Designing a minibinder against a Cytophagia nucleotidyltransferase

Target, a nucleotidyltransferase from Cytophagia: MEEEYLNLLRHFHAAGVEYVVVGGYAVIAHGFPRTTGYLDLLVRPSVANAQRVVKALGQFGYTRGEFEEADFVTVPNFISFNTKGVWIDLLTELQGVGFDEAFSTGLELVFDNVPVRYIGLTALRAAKQASGRPQDLRDLENLPS

Starting minibinder, 63 residues: MGIYRFRVAEEAYPLAWSIWRDIADQEPDPEKREAKLKIFYDAIKELGNPTPEQLNEIADELL

Modelled complex:
């Protein structure tokens, strides 16, 4: 996992942000090694969590109002940004899976003392099935049952 | 540099997200990837609230 991703996730953890890693990095974490070009994070779309997301992004370096609480309570929404050559997507909705299911069945791995929470395998498979893009179907074929 | 904030209707969201992902996945060169993603983003902003048909038209030109 790229150092800049871990820097962001360190701030998310420190601020108490409720999130799960989804998409390509979650596929890798569940045992299908493949390339992925971005970090996808599903965030809980509550007022309290939106405040934590904005705080964490501010501590990460976005101090000029680039992100607002409305960005993270609006459902559906996604915001994408590039930071130091890496690409991050923040989502308030994942097709086929609610936040509570994605979060409560998740798993946690530690990278360089940064705890990172991933969507659970059953929830990941459900999301890939609902999304149904060619890469999603390839991931479903290669993820463990 | 770039922060890409989408304003699309709820019904158009799954298609907008799918196209965004398809563009990102199709172009392995980071610079060319961002250039294509920015074209899609700017087209959405210009339209204001694109229909699914309009989203597909933009996608056909980029994919």
């Amino acid at each position: 996992m790229e150092e800049e991703y871990l820097n962001l996730l360190r701030h998310f953890h420190a601020a108490g942000v409720e999130y799960v890693v989804v998409g390509g990095y979650a596929v890798i974490a569940h045992g299908f090694p493949r390339t992925t070009g971005y970090l996808d994070l599903l965030v809980r779309p509550s007022v309290a969590n939106a405040q934590r997301v904005v705080k964490a992004l501010g501590q990460f370096g976005y101090t000029r109002g680039e992100f607002e609480e409305a960005d993270f309570v609006t459902v559906p929404n996604f915001i994408s940004f590039n930071t130091k050559g890496v690409w991050i997507d923040l989502l308030t909705e994942l097709q086929g899976v609610g936040f509570d299911e994605a979060f409560s069945t998740g798993l946690e791995l530690v990278f360089d003392n940064v705890p990172v929470r991933y969507i659970g395998l059953t929830a990941l498979r459900a999301a890939k099935q609902a999304s149904g893009r060619p890469q999603d179907l390839r991931d479903l074929e290669n993820l463990p049952s | 540099m770039g922060i890409y904030r989408f304003r699309v209707a709820e019904e158009a969201y799954p298609l907008a997200w799918s196209i965004w992902r398809d563009i990102a996945d199709q172009e392995p060169d980071p610079e060319k990837r961002e250039a294509k993603l920015k074209i899609f983003y700017d087209a959405i902003k210009e339209l204001g609230n694109p229909t699914p048909e309009q989203l597909n038209e933009i996608a056909d030109e980029l994919l």

The site centres on a target strand running from Phe78 to Asn82, together with the strand residues Asp40, Trp87, Asp89 and Leu91, so it mixes hydrophobic surface with acidic groups. Target loops add Tyr38, Pro76, Asn77 and Arg133. The binder pairs a short strand with the target backbone at Ser80, lays its first helix across the site and reaches target Trp87 with its second helix.

All structures and changes in binding described here are predicted, not measured. Each candidate makes substitutions in the incumbent, the best binder design so far.

1. The candidate combines F6Y and D22L. In the binder's strand, Phe6 rests on target Phe78, while Asp22 in the first helix forms a salt bridge with target Arg133. Introducing the pair is predicted to lower affinity sharply, and the starting design stays. Tyr6 still meets target Phe78, and Leu22 touches target Arg133 without pairing with its charge. Binder Asp25 also loses its salt bridge to that arginine, and binder Trp20 its hydrogen bond to target Ser80. Depriving the arginine of acidic partners may be costly, though the added hydroxyl at position 6 could share the blame.

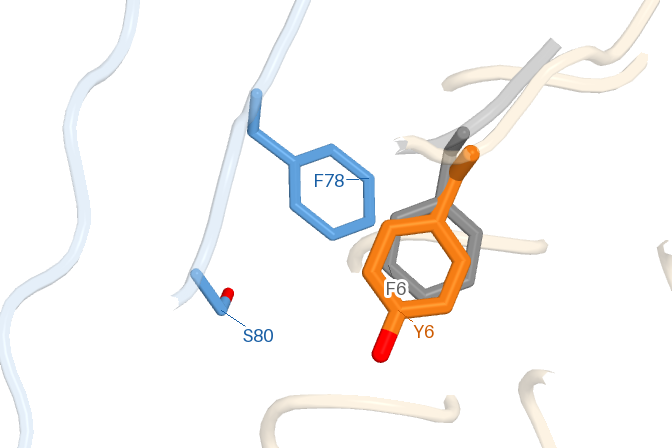
F6Y with target Phe78 and Ser80, showing the old side chain in gray, the new one in orange and target residues in blue. Here and below, any dashes link polar atoms that lie close in one sampled model; the text counts only contacts that most of the models share.

2. Y4S and R21L come together. Binder Tyr4 pairs its backbone with target Ser80 and leans on target Trp87. Arg21, in the first helix, hydrogen-bonds to target Tyr38 and forms salt bridges with target Asp40 and Asp89. As a result of these substitutions, much predicted affinity is lost. The candidate cannot be placed reliably on the target, so its contacts are unknown. Removing an aromatic ring and a charge partner at once is a plausible cause.

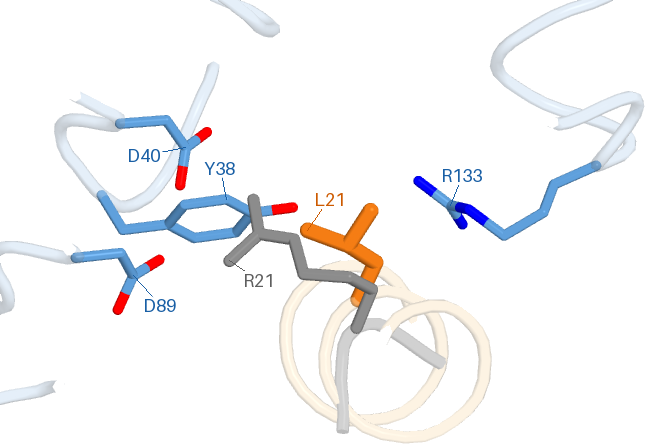
R21L with target Tyr38, Asp40, Asp89 and Arg133.

3. E34L replaces a glutamate in the second helix that hydrogen-bonds to target Asn82 and lies against target Trp87. The prediction marks this candidate as probably a worse binder. Leu34 keeps the tryptophan contact, but its side chain cannot form a hydrogen bond. An acidic group seems to suit this spot better than a hydrocarbon, perhaps only partly because of that bond.

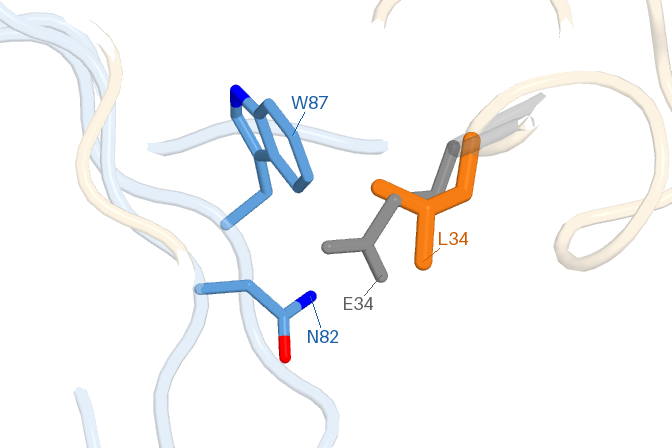
E34L with target Asn82 and Trp87.

4. Y4F and Y13F each remove a hydroxyl. Binder Tyr4 sits against target Ser80 and Trp87. Tyr13, in the first helix, covers target Pro76, Asn77 and Phe78 and hydrogen-bonds to the Asn77 backbone. The computed affinity of this variant, set against the incumbent, comes out behind. Phe4 keeps the backbone pairing but no longer packs against target Ser80, while Phe13 keeps its packing and loses the hydrogen bond. Binder Arg21 also gives up its salt bridge to target Asp89. At least one of the hydroxyls appears useful.

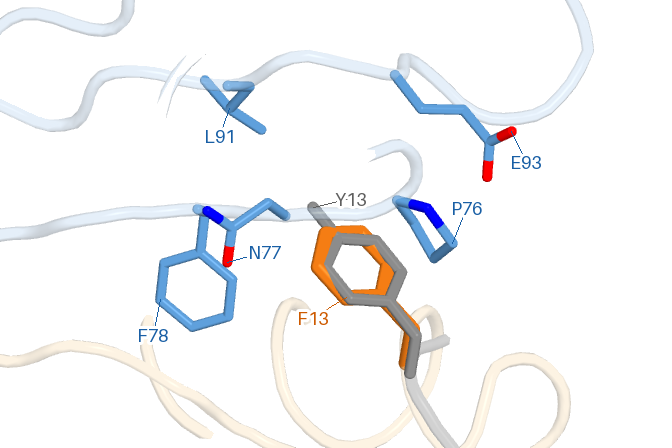
Y13F with target Pro76, Asn77, Phe78, Leu91 and Glu93.

5. R33I changes a second-helix arginine that only grazes target Gly37 and Tyr38. Predicted affinity after R33I stands above that of the incumbent, and the substitution is carried forward. Ile33 merely brushes target Trp87, so its own contacts do not explain the gain. Elsewhere, binder Phe6 gains a backbone hydrogen bond with target Phe78 and binder Arg5 meets target Ile79, while binder Arg21 loses its salt bridges to target Asp40 and Asp89. The benefit may be indirect, through a shift that improves strand pairing.

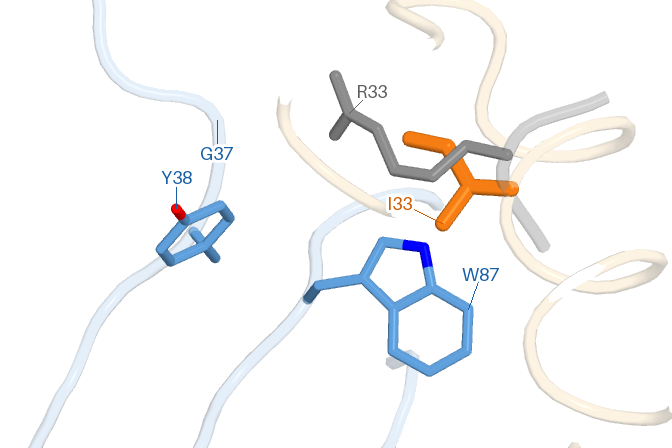
R33I with target Gly37, Tyr38 and Trp87.

6. The candidate carries Y13R and I33L. Binder Tyr13 now lies against target Pro76, Asn77, Phe78 and Glu93, hydrogen-bonding to the backbones of Asn77 and Glu93, while binder Ile33 skims target Trp87. Introducing both substitutions lowers the modelled affinity. Arg13 engages only target Pro76, by packing and a bond to its backbone, and Leu33 stays peripheral. The backbone bond from binder Phe6 to target Phe78 also disappears. Loss of the well-fitted tyrosine is the likelier cause, although it is not tested alone.

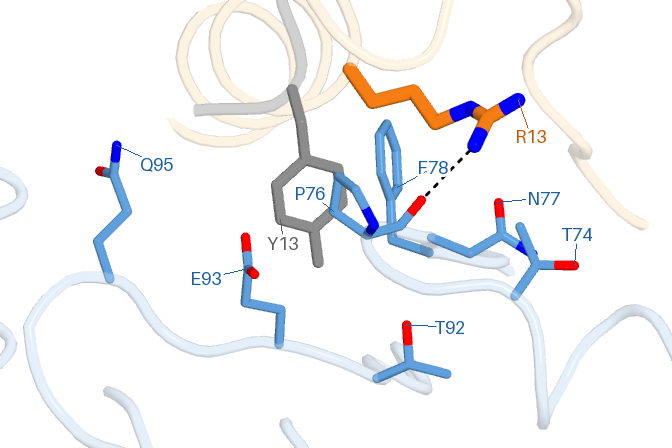
Y13R with target residues including Pro76, Asn77, Phe78 and Glu93.

7. E10R and W17F both fall in the first helix. Binder Glu10 touches target Pro76 near the like charge of target Glu93, and binder Trp17 spans target Asp40, Phe78, Leu91 and Leu94. As a result of the pair, affinity is expected to be lost. Arg10 gains a salt bridge with target Glu93 and a bond to the target Val75 backbone, but Phe17 reaches only target Phe78 and Leu91. Binder Phe6 again loses its backbone bond. The smaller ring may give up more than the improved charge match returns.

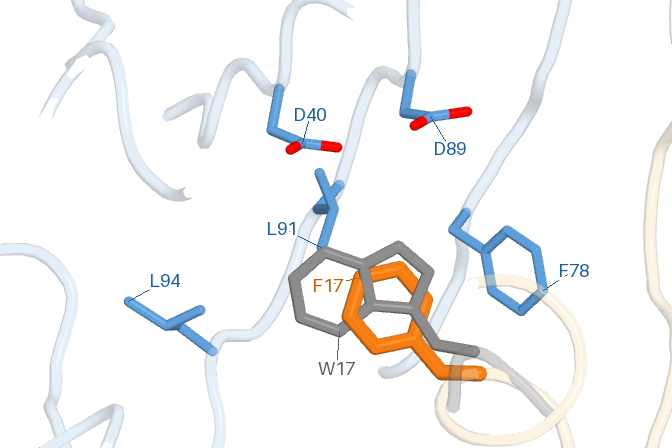
W17F with target Asp40, Phe78, Asp89, Leu91 and Leu94.

8. F6V alters the strand residue that both rests on target Phe78 and pairs with its backbone. The prediction marks it as probably a neutral change, and Phe6 stays. Val6 preserves the packing and the backbone bond. Valine is well suited to strands, and the result suggests that this position does not need an aromatic ring.

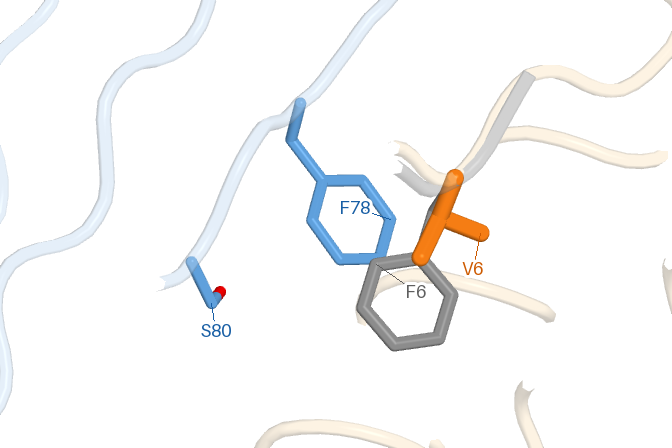
F6V with target Phe78 and Ser80.

9. R21K is paired with E34R. Binder Arg21 lies along target Tyr38 and Arg133 and hydrogen-bonds to target Ser131, while binder Glu34 contacts target Trp87. The predicted affinity of the variant comes out far behind the incumbent's. Lys21 gains a salt bridge with target Asp40 but lacks the serine bond, and Arg34 still touches the tryptophan. Lysine may be a poor stand-in for arginine's broad hydrogen-bonding group, or position 34 may again miss its acid.

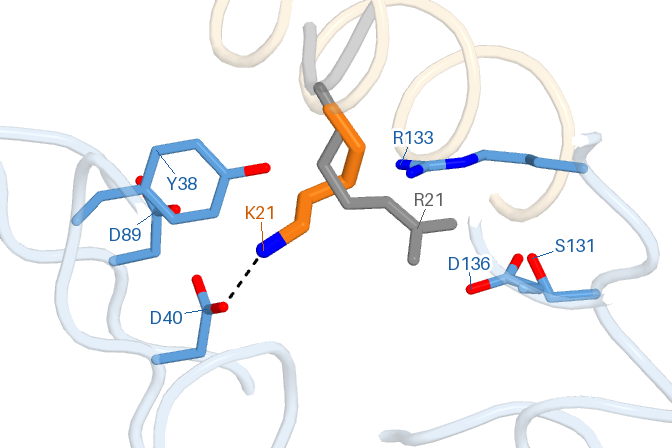
R21K with target residues including Tyr38, Asp40, Ser131 and Arg133.

10. The candidate combines R7N and A24R. Arg7, in the loop after the binder's strand, forms a salt bridge with target Asp71, and Ala24 in the first helix touches target Tyr38. Computed affinity after these substitutions stands far above that of the incumbent, and both are carried forward alongside R33I. Arg24 extends along target Tyr38 and Trp87 and forms a salt bridge with target Asp89. Asn7 trades its predecessor's salt bridge for packing and a backbone hydrogen bond with target Asn77, which also bonds to the backbone of binder Phe6. Arginine plausibly suits an acid flanked by aromatic rings, but the loop change may contribute as well.

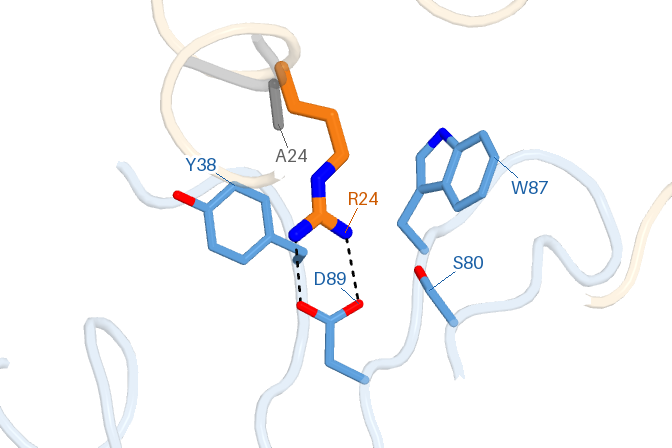
A24R with target Tyr38, Ser80, Trp87 and Asp89.

11. S18V and E34D change a first-helix serine that touches target Arg133 and the glutamate beside target Trp87. Introducing them keeps predicted affinity about where it is, and neither is adopted. Val18 maintains the arginine contact, while the shorter Asp34 scarcely reaches the tryptophan. This fits the idea that charge matters more than close packing at binder position 34.

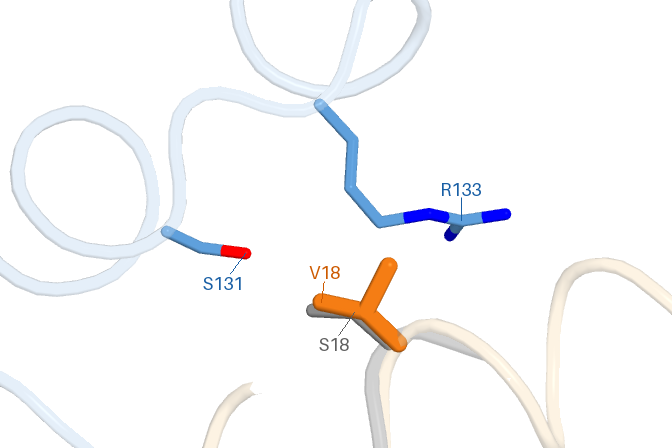
S18V with target Ser131 and Arg133.

12. A9S adds a hydroxyl to a binder loop residue that has no persistent contact with the target. As a result, modelled affinity is neither gained nor lost, and the incumbent stays. Ser9 makes only glancing contact with target Pro76, probably too little to matter.

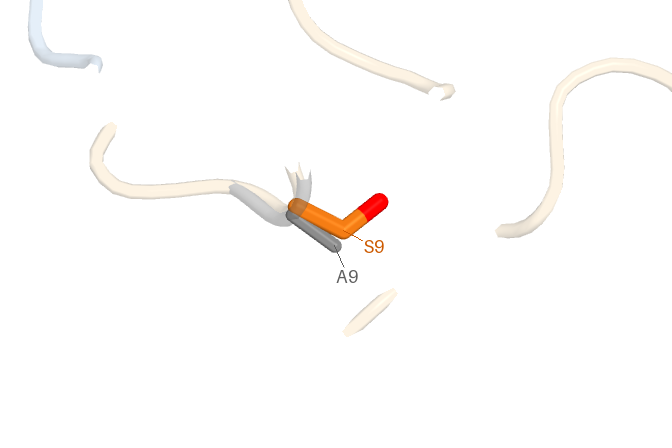
A9S, with no target residue near enough to be drawn.

13. M1G accompanies R5S. Binder Met1 makes no lasting target contact, whereas Arg5 in the strand forms a salt bridge with target Asp71 and bonds to the backbone of target Glu66. The prediction rates the pair as probably neutral, and it is not kept. Gly1 remains uninvolved, and Ser5 hydrogen-bonds to target Asp71 and Asn77. These short polar contacts may compensate for the arginine's longer ones.

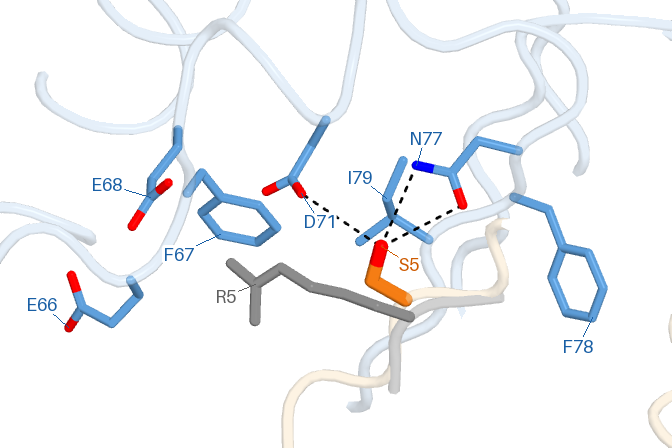
R5S with target residues including Glu66, Asp71, Asn77 and Ile79.

14. W17R and R24H alter the first helix. Binder Trp17 covers target Asp40, Phe78, Leu91 and Leu94 and now hydrogen-bonds to target Asp89, the salt-bridge partner of binder Arg24. Set against the incumbent, the variant's computed affinity comes out far behind. Arg17 pairs with target Asp40 but keeps only Leu91 among its hydrophobic partners. His24 still touches target Tyr38 and Trp87, without the salt bridge. The likely cost is lost hydrophobic cover together with lost bonding to target Asp89.

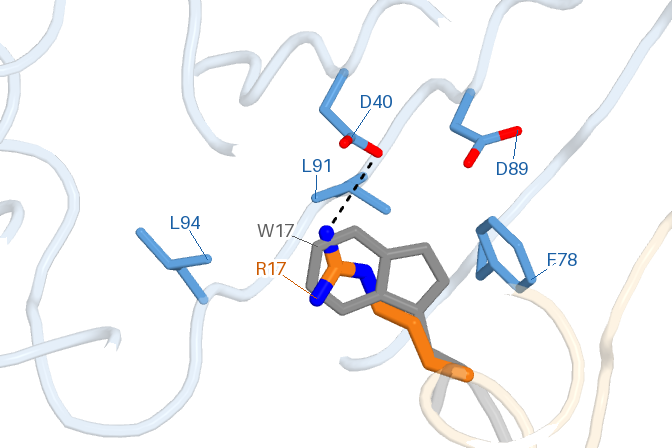
W17R with target Asp40, Phe78, Asp89, Leu91 and Leu94.

15. R5S appears alone, removing the arginine that engages target Glu66 and Asp71. Predicted affinity after R5S stands level with that of the incumbent, which keeps Arg5. Ser5 again bonds to target Asp71 and Asn77, and binder Asn7 picks up contact with target Thr74. The salt bridge thus seems dispensable when another polar contact replaces it.

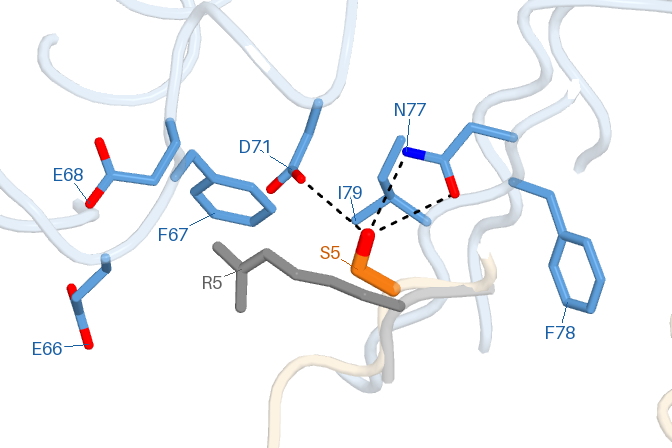
R5S with target residues including Glu66, Phe67, Asp71 and Asn77.

16. R5S is combined with K38T. Binder Arg5 reaches target Glu66 and Asp71 as before, while Lys38 in the second helix has no regular partner on the target. Introducing the pair leaves expected affinity essentially unchanged, and neither is adopted. Ser5 repeats its bonds to target Asp71 and Asn77, and Thr38 stays out of the interface. Binder Glu34 loses its packing against target Trp87, another hint that this contact is minor.

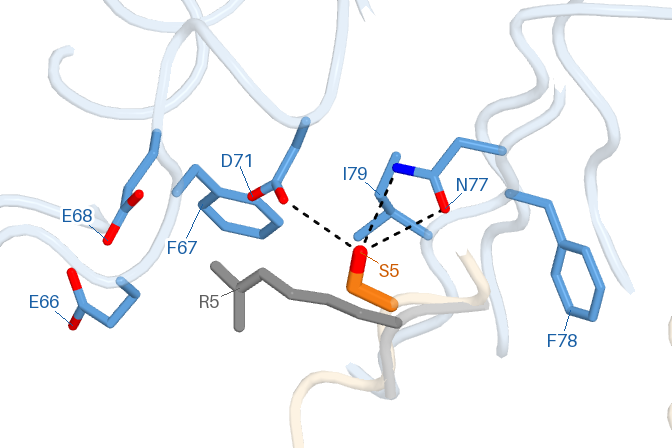
R5S with target residues including Glu66, Asp71, Asn77 and Phe78.

17. The candidate carries E10H and W17M. Binder Glu10 sits on target Pro76 near Glu93, and binder Trp17 covers the patch around target Phe78 and Leu91 while bonding to target Asp89. As a result of the substitutions, a large loss of affinity is predicted. His10 gains a hydrogen bond to target Glu93, and binder Arg21 regains salt bridges with target Asp40 and Asp89. Met17, however, touches only target Phe78 and Leu91. It lacks the broad indole ring and its hydrogen-bond donor, which probably accounts for much of the loss, though E10H cannot be cleared.

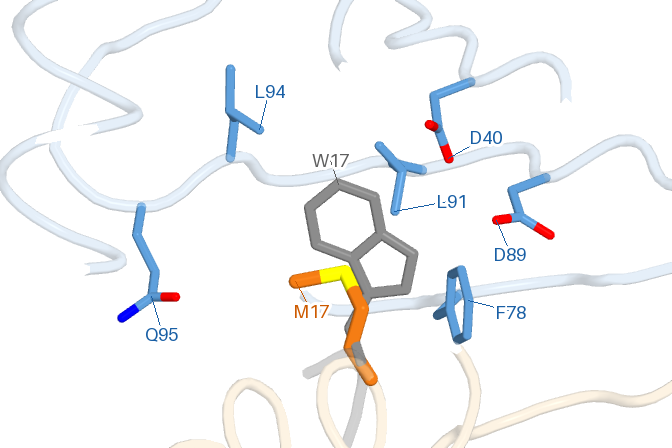
W17M with target residues including Asp40, Phe78, Asp89, Leu91 and Leu94.

The best design overall is candidate 10, which carries R7N, A24R and R33I. Its interface is modelled with confidence, and it is predicted to bind far better than the starting design.

Final sequence: MGIYRFNVAEEAYPLAWSIWRDIRDQEPDPEKIEAKLKIFYDAIKELGNPTPEQLNEIADELL

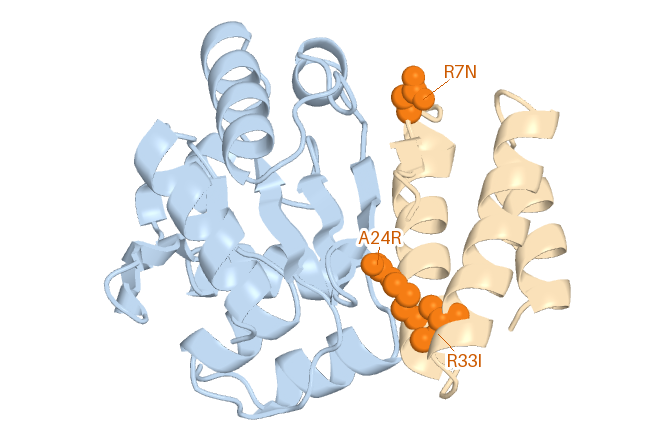
The whole final complex, with the target in pale blue, the binder in pale orange and the side chains that differ from the start as orange spheres.

The predictions favor a binder whose strand pairs with target Ser80 and Phe78 through the backbones of positions 4 and 6. Side chains there have some freedom, since serine serves at 5 and valine at 6. Along the first helix, they favor Tyr13, whose hydroxyl can reach the target backbone, and Trp17, which covers the hydrophobic patch around target Phe78 and Leu91. Binder Trp20 adjoins this patch but is never varied. Further along, the preferred pattern is Arg21 by target Tyr38 and Ser131, acids at 22 and 25 facing target Arg133, and Arg24 reaching target Asp89, accompanied by Asn7 in the loop against target Asn77. In the second helix, isoleucine is preferred to arginine at 33, and an acid is favored at 34.

The substitutions tried at binder positions 1, 9, 18 and 38 make little predicted difference. The predictions argue against replacing Tyr13, Trp17 or Arg21 and against removing the acid at 22 or 34, although all but the last of these warnings rest on paired substitutions. They also discourage giving up broad aromatic packing in exchange for a new salt bridge or hydrogen bond.